Side-chain variants of a minibinder against a RES domain-containing protein

The target was a RES domain-containing protein from Bacteroidota, possibly a single domain of it.

Target sequence: MLVFRIALSKYADNLIASGRAARWNFDDVKVVYAAGSQSLACLENVVHRSKLGLSGNFSVMHIEIPDGIAFDTINASNLSKNWTRFEQMHITQKIGSVWVKENKKAVLRIPSSIIQDEYNYLINPNHVDFLKIKLVKVAPFLFDERIKN

Starting binder sequence: MTPEEEAEVLAELRAIYRELFGPDFANWTMNQYLYLLSELVNQLGLDDDDEVIVDGETMTVREARRRLREAGDKPVTFDDEQIEQVALAKARAR

Folding the sequences together gives this model.
Amino acid sequence: MLVFRIALSKYADNLIASGRAARWNFDDVKVVYAAGSQSLACLENVVHRSKLGLSGNFSVMHIEIPDGIAFDTINASNLSKNWTRFEQMHITQKIGSVWVKENKKAVLRIPSSIIQDEYNYLINPNHVDFLKIKLVKVAPFLFDERIKN
Amino acid sequence: MTPEEEAEVLAELRAIYRELFGPDFANWTMNQYLYLLSELVNQLGLDDDDEVIVDGETMTVREARRRLREAGDKPVTFDDEQIEQVALAKARAR
Repeated sequence: MLVFRIALSKYADNLIASGRAARWNFDDVKVVYAAGSQSLACLENVVHRSKLGLSGNFSVMHIEIPDGIAFDTINASNLSKNWTRFEQMHITQKIGSVWVKENKKAVLRIPSSIIQDEYNYLINPNHVDFLKIKLVKVAPFLFDERIKN
Repeated sequence: MTPEEEAEVLAELRAIYRELFGPDFANWTMNQYLYLLSELVNQLGLDDDDEVIVDGETMTVREARRRLREAGDKPVTFDDEQIEQVALAKARAR
């Protein structure tokens, strides 16, 4: 299957995780984030970036996860009602960080905090199956001018 | 970056963080500050070797992350002036 990441073009040529803190990882826990669709990847950037943050040069990364790779799933129904709120972020950070450290699967399907019933994916660079996950296409991505207003 | 552009970036960052974090930063944990630093670094296109200001001290993003991780879940205060100094440091470095 294909998953998508929209990133600044200078970072789009590889699947290197920064380890900086995000919704599903504590700081210094290296994991790659990708969206289940290009439109969701776009929305993830729009909600987190200022107008100036959206003015850079972006690329969309097409990441292929081979069908033979099993993944774990977190269902939103198993999370608290308010799991998307900042004061509860440590809960999802713990879940994702423990999953990375257990290192049982290369891929975790997580609910989107933005679009109900859509998914993002965590990719663990330390899992042996990471070698099978390929960056298969990188293309320029332009945010529509109406989004930047 | 012009002073007007700096003010616009700061206003947008404050609006985003007020929506996410509320108007009062007084009771943030160290993990909440690490997430804020991550968001600022990402928004500004910084790298771990770029400099930021934490508690009035200039250090690299890498060192700020390390220091904050070592503090753990201890409560820390972080005010708007510190956030503003991070944004201005990046703007001045360009």

Every outcome here came from a computed assessment of a predicted interface, so neither structures nor binding were measured.

Design 1. The mutation p.Asn42Asp, in the binder's second helix, was predicted to be neutral relative to the starting design, which remained the incumbent. Asn42 had hydrogen-bonded to target Arg20 and, through its backbone, to target Arg49. Aspartate kept the backbone bond but exchanged the Arg20 interaction for a salt bridge with Arg49, so one polar contact may have paid for the other.

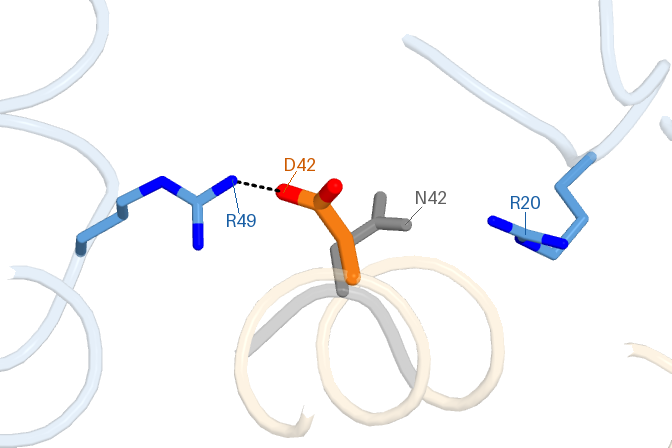
The p.Asn42Asp site, with the old side chain in gray, the new one in orange, and target Arg20 and Arg49 in blue. In every panel, a dashed line is a polar contact in that particular model; the text counts only contacts that most of the models share.

Design 2. In the same helix, p.Leu34Gln had a negative predicted effect. Leucine had rested against Asp27 in a target loop. The glutamine variant could not be placed reliably on the target, so its contacts were unknown, but a flexible polar side chain may have been a poor substitute for leucine's nonpolar surface.

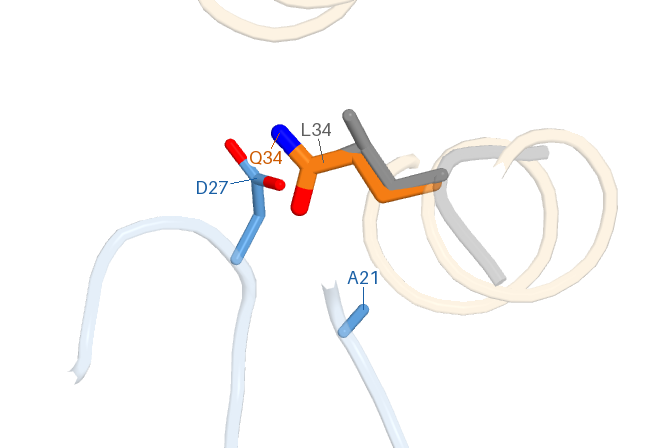
Binder p.Leu34Gln beside target Ala21 and Asp27.

Design 3. The loop mutation p.Asp47Ile was predicted to be deleterious. Asp47 had only grazed target Tyr11, and no trustworthy model of the complex emerged with isoleucine. So faint a contact hardly explained the result. A branched hydrophobic residue may have suited the shape or polar surroundings of this binder loop less well.

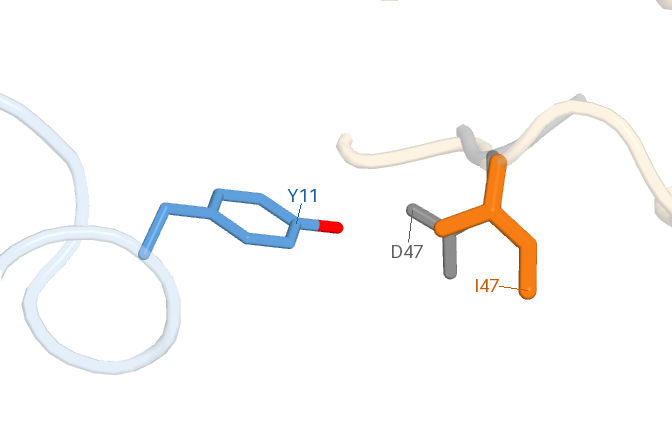
The p.Asp47Ile site with target Tyr11.

Design 4. For p.Tyr35Arg, in the second helix, the predicted effect was strongly negative. The tyrosine had lain against target Ala22, Phe86 and Met89, a nonpolar patch well matched to an aromatic ring. Arginine left the binder's placement uncertain. It probably took away ring packing while bringing in a charge that would be costly to bury.

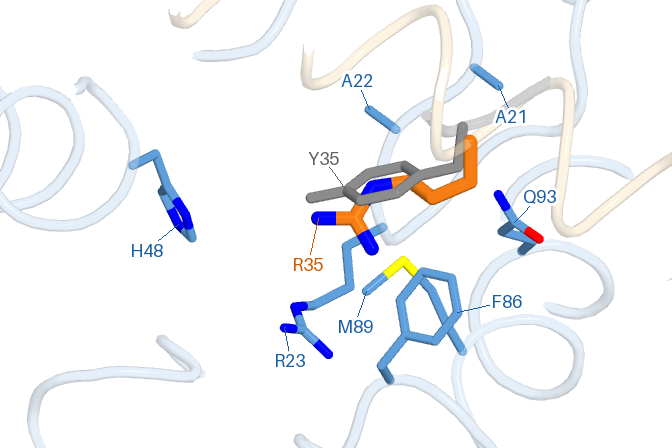
Binder p.Tyr35Arg among target residues including Ala21, Ala22, Phe86 and Met89.

Design 5. In the first helix, p.Leu20Met was predicted to be neutral and was not kept. Leucine had just reached target Phe86, and methionine brushed both Phe86 and His48. Both side chains are hydrophobic and similar in size, and neither engaged the target closely, which plausibly made them interchangeable.

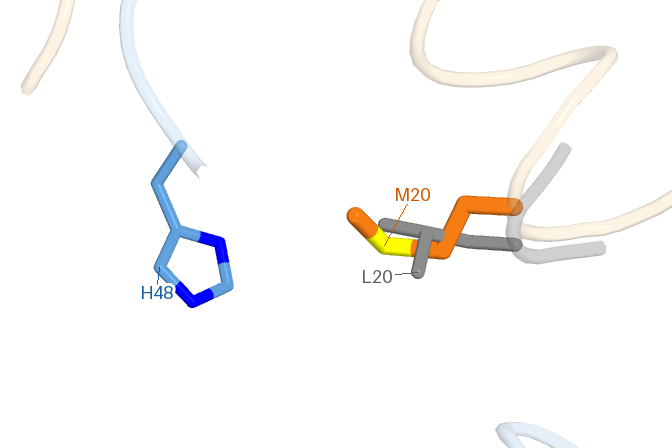
The p.Leu20Met site near target His48.

Design 6. The third-helix mutation p.Arg65Lys was predicted to be strongly deleterious. Arg65 had hydrogen-bonded to the backbone of target Gly19, leaned on target Arg20 and Asp27, and formed a salt bridge with that aspartate. The lysine complex was too uncertain to interpret. Because the charge was preserved, the result suggested a role for arginine's flat guanidinium group, which can serve several partners at once.

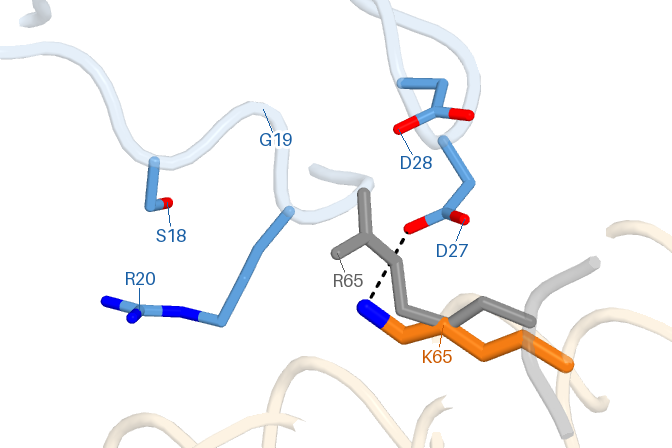
Binder p.Arg65Lys with target Ser18, Gly19, Arg20, Asp27 and Asp28.

Design 7. With p.Leu34His in the second helix, the predicted effect was negative. As with glutamine, there was no dependable bound arrangement to show what became of leucine's contact with target Asp27. Two differently shaped polar replacements had now lost ground, suggesting that aliphatic character mattered here.

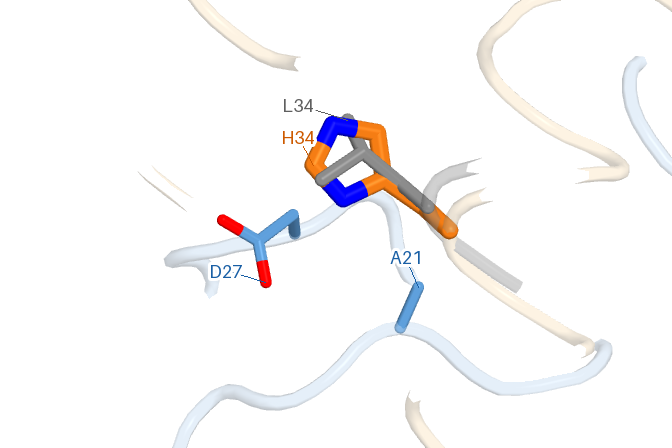
The p.Leu34His site next to target Ala21 and Asp27.

Design 8. The mutation p.Tyr33Gln, also in the second helix, was predicted to be strongly beneficial, and this design became the incumbent. Neither residue at position 33 touched the target consistently, so direct contacts did not explain the gain. Elsewhere, binder Leu36 came to rest on target Phe86, while binder Glu39 hydrogen-bonded to target His48 and Asn42 packed against it. Binder Glu12 lost its packing with target Lys51, as did binder Ser38 with target Arg20 and Ala21. Removing the bulky ring may have let the helix settle differently.

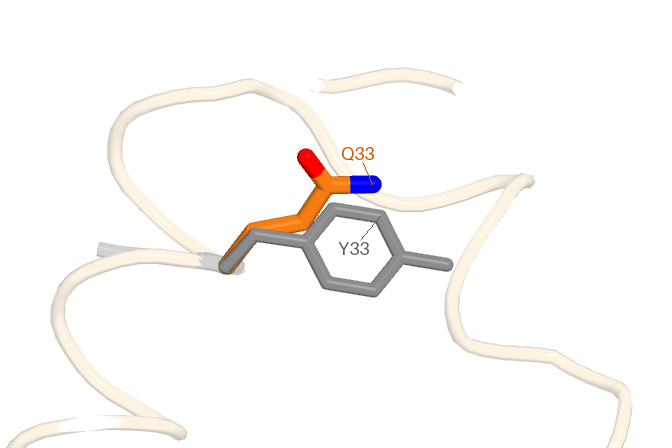
The p.Tyr33Gln site, with no target residue close enough to be drawn.

Design 9. Against the new incumbent, p.Arg65Ile in the third helix was predicted to be deleterious. Isoleucine still touched target Arg20 and relieved a close approach of two positive charges, but it gave up the salt bridge with target Asp27. Among other shifts, binder Ser38 lost its hydrogen bond to the backbone of target Ala21. Taken with the lysine result, this suggested that neither charge nor packing alone could stand in for arginine.

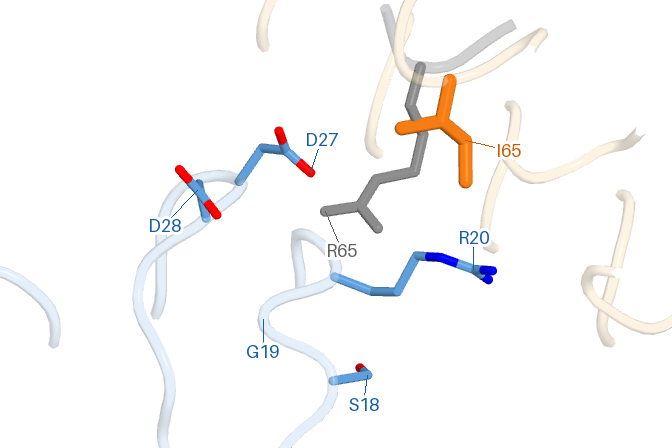
Binder p.Arg65Ile alongside target Ser18, Gly19, Arg20, Asp27 and Asp28.

Design 10. The predicted effect of p.Glu12Met, in the first helix, was neutral, and the incumbent stood. Glutamate had hydrogen-bonded to the backbone of target Lys51 and lain against target Leu52. Methionine lost the bond but packed against both residues, apparently an even trade.

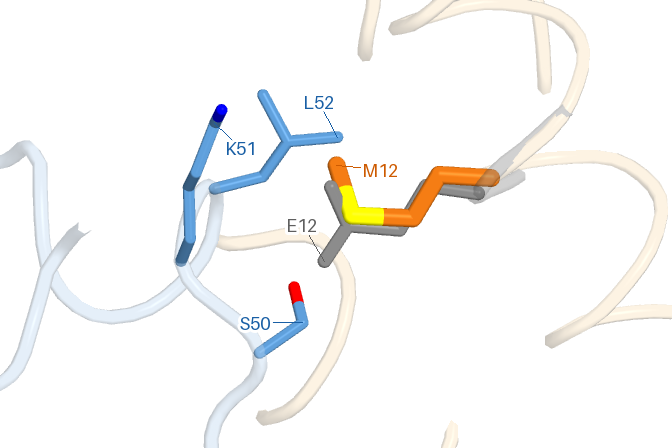
The p.Glu12Met site with target Ser50, Lys51 and Leu52.

Design 11. In the second helix, p.Gln43Phe had a negative predicted effect. The main-chain hydrogen bonds to target His48, Ser50 and Gly53 survived. However, glutamine's side-chain bond to the Ser50 backbone and its packing against target His48 and Arg49 gave way to packing against Ser50 alone, and binder Asn42 lost its contact with His48. A slender amide probably suited this accessible stretch of backbone better than a ring with no hydrogen-bonding group.

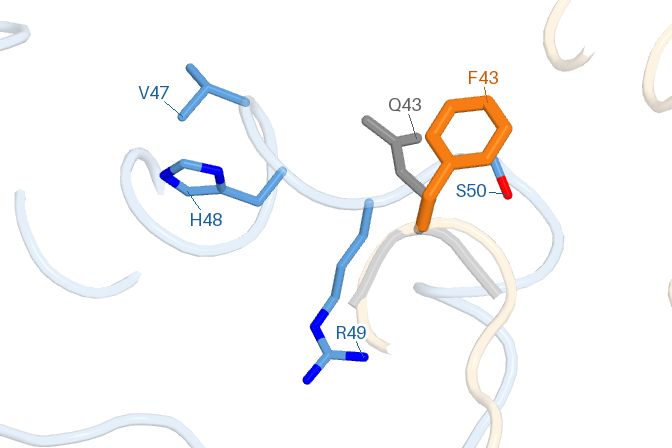
Binder p.Gln43Phe beside target Val47, His48, Arg49 and Ser50.

Design 12. The first-helix mutation p.Leu13Ala was predicted to be beneficial and joined p.Tyr33Gln in the incumbent. Leucine had touched target Leu52, whereas alanine made no lasting contact, so the local change did not account for the gain. Binder Asn31 and Gln32 acquired hydrogen bonds to the backbones of target Asp27 and Phe86, respectively, while binder Glu12 and Ser38 lost theirs to target Lys51 and Ala21. The smaller side chain may have allowed the binder to sit differently.

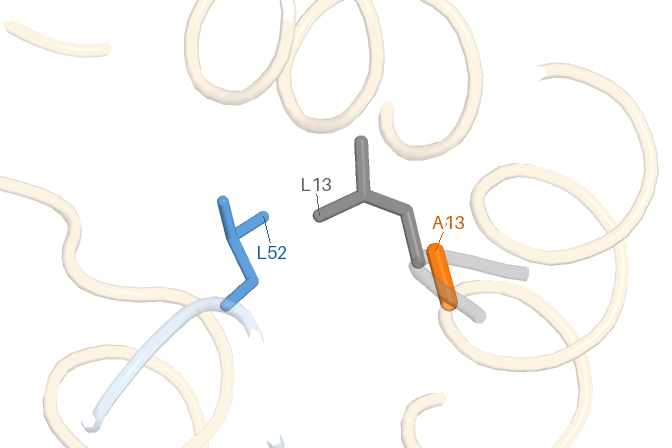
The p.Leu13Ala site with target Leu52.

Design 13. Back in the second helix, p.Leu34Arg was predicted to be deleterious. Arginine lay against target Asp27 as leucine had, but formed no salt bridge despite the opposite charges. The hydrogen bonds recently gained by binder Asn31 and Gln32 disappeared, although Asn31 found target Gln93 instead. Along with glutamine and histidine, this pointed to a preference for a nonpolar side chain, even beside an acidic target residue.

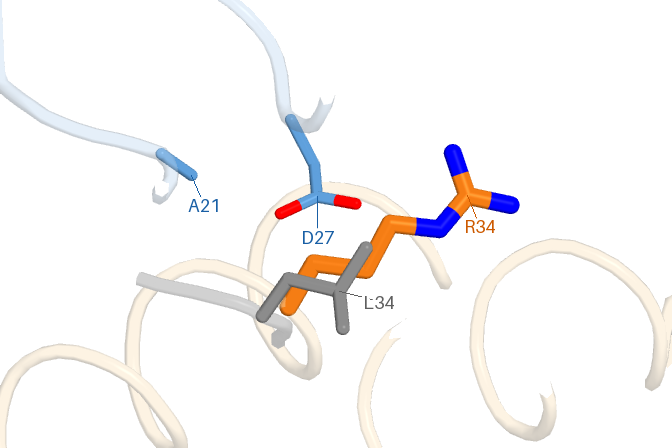
Binder p.Leu34Arg near target Ala21 and Asp27.

Design 14. For p.Glu12Asn, in the first helix, the prediction was neutral, and glutamate was retained. In this incumbent, Glu12 only skimmed target Ser50 and Lys51, and the shorter asparagine had no regular contact at all. There was presumably little to lose.

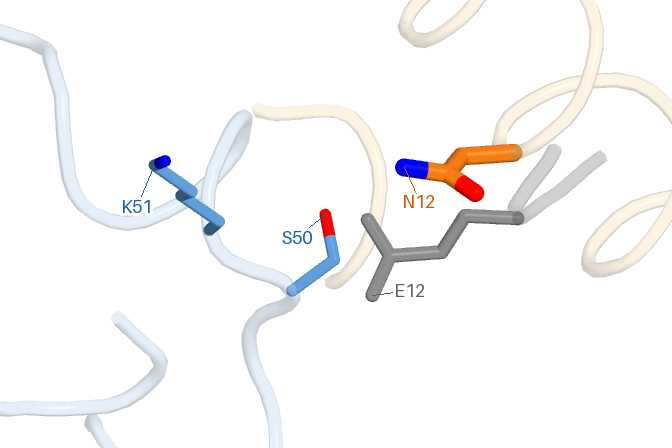
The p.Glu12Asn site with target Ser50 and Lys51.

Design 15. The second-helix mutation p.Leu44Ile was predicted to be neutral and was not carried forward. Both isomers made only glancing contact with target Ser50, Leu52 and Gly53. Elsewhere, binder Val9 and Glu12 gained packing against target Leu52, while binder Asn31 and Gln32 lost their bonds to the target backbone. These and other shifts seemed to cancel out.

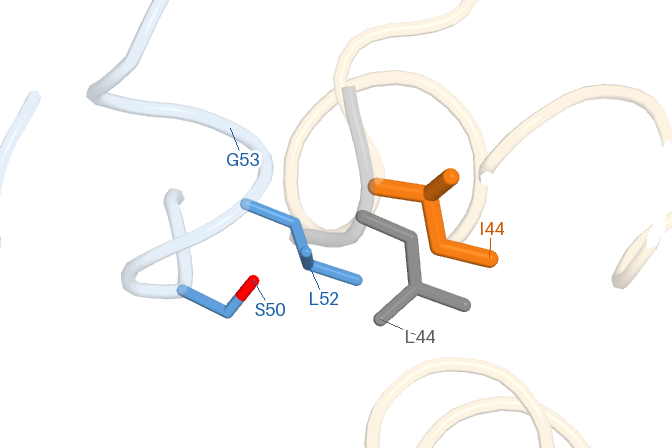
Binder p.Leu44Ile next to target Ser50, Leu52 and Gly53.

Design 16. With p.Glu39Tyr, in the second helix, the predicted effect was negative. Glutamate had both packed against target His48 and hydrogen-bonded to it, and tyrosine kept only the packing. A carboxylate is a good acceptor for a histidine ring's NH, so losing that pairing was a likely cause, though contacts also shifted elsewhere.

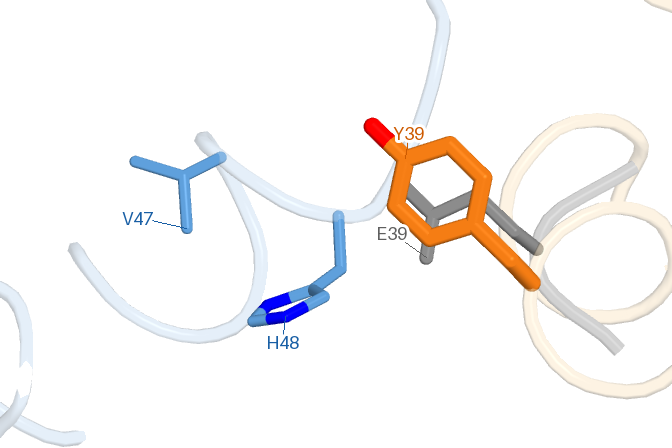
The p.Glu39Tyr site beside target Val47 and His48.

Design 17. In the loop before the second helix, p.Trp28Lys was predicted to be beneficial and was added to the incumbent. Tryptophan had lain against target Phe86 and Glu87, while lysine touched only Phe86. A positive charge near Glu87 may have helped, but no salt bridge appeared. Binder Val9 and Glu12 gained packing with target Leu52, and binder Ser38 regained its bond to target Ala21. The same gains had accompanied the neutral p.Leu44Ile, so they did not by themselves explain the benefit.

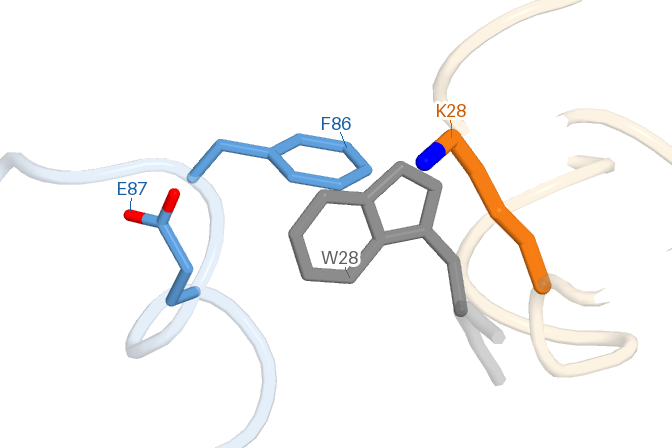
Binder p.Trp28Lys with target Phe86 and Glu87.

Design 18. The mutation p.Asn42Gln, in the second helix, was predicted to be neutral, leaving the incumbent unchanged. The longer amide preserved the packing against target His48 and the backbone bond to target Arg49 but dropped the hydrogen bond to target Arg20. As with aspartate, that bond appeared dispensable.

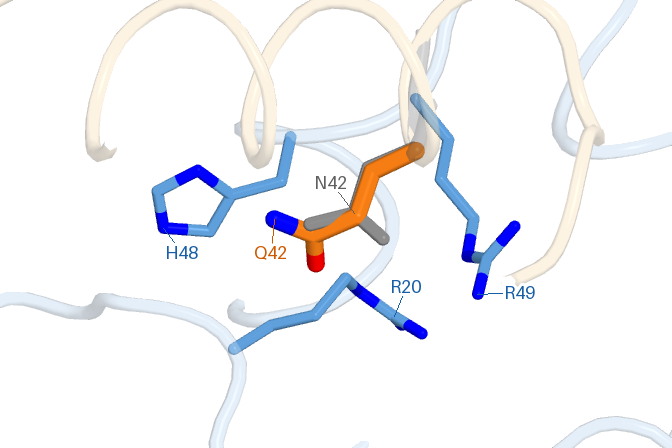
The p.Asn42Gln site among target Arg20, His48 and Arg49.

The best overall was design 17, p.Leu13Ala + p.Trp28Lys + p.Tyr33Gln. Relative to the start, its predicted effect was strongly positive, and its interface was modelled with confidence.

Final binder sequence: MTPEEEAEVLAEARAIYRELFGPDFANKTMNQQLYLLSELVNQLGLDDDDEVIVDGETMTVREARRRLREAGDKPVTFDDEQIEQVALAKARAR

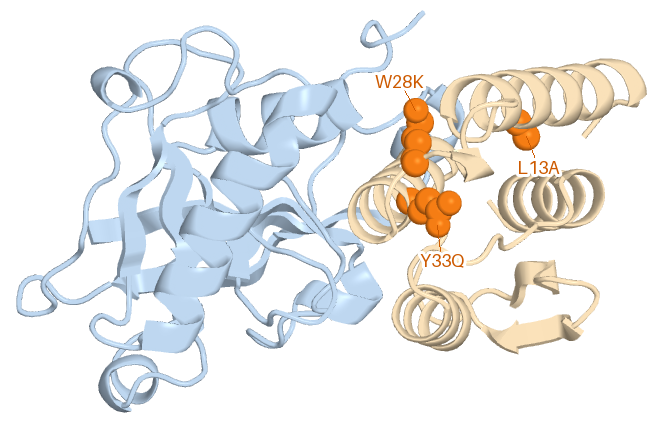
The whole final complex, with the target in pale blue, the binder in pale orange and the side chains that differ from the start as orange spheres.

The predictions favored a binder whose second helix carried most of the interface. That meant an aromatic Tyr35 on the target patch of Ala22, Phe86 and Met89, with an aliphatic Leu34 beside it. Further along, they favored hydrogen-bonding side chains, with Glu39 facing target His48 and Gln43 facing the backbone around target Ser50. From the third helix, Arg65 held the target's Gly19, Arg20 and Asp27, and the unvaried binder Arg69 added salt bridges to target Asp27 and Asp28. Binder loop position 47 favored aspartate, which in the final model paired with target Lys10 and Tyr11.

The predictions also preferred less bulky, less hydrophobic residues at binder positions 13, 28 and 33, namely alanine, lysine and glutamine, although only the lysine touched the target steadily. Positions 12, 20, 42 and 44 tolerated the replacements tried. The changes to avoid, by these predictions, were polar or charged residues at 34, arginine at 35, aromatic rings at 39 or 43, isoleucine at 47, and giving up Arg65, even for lysine.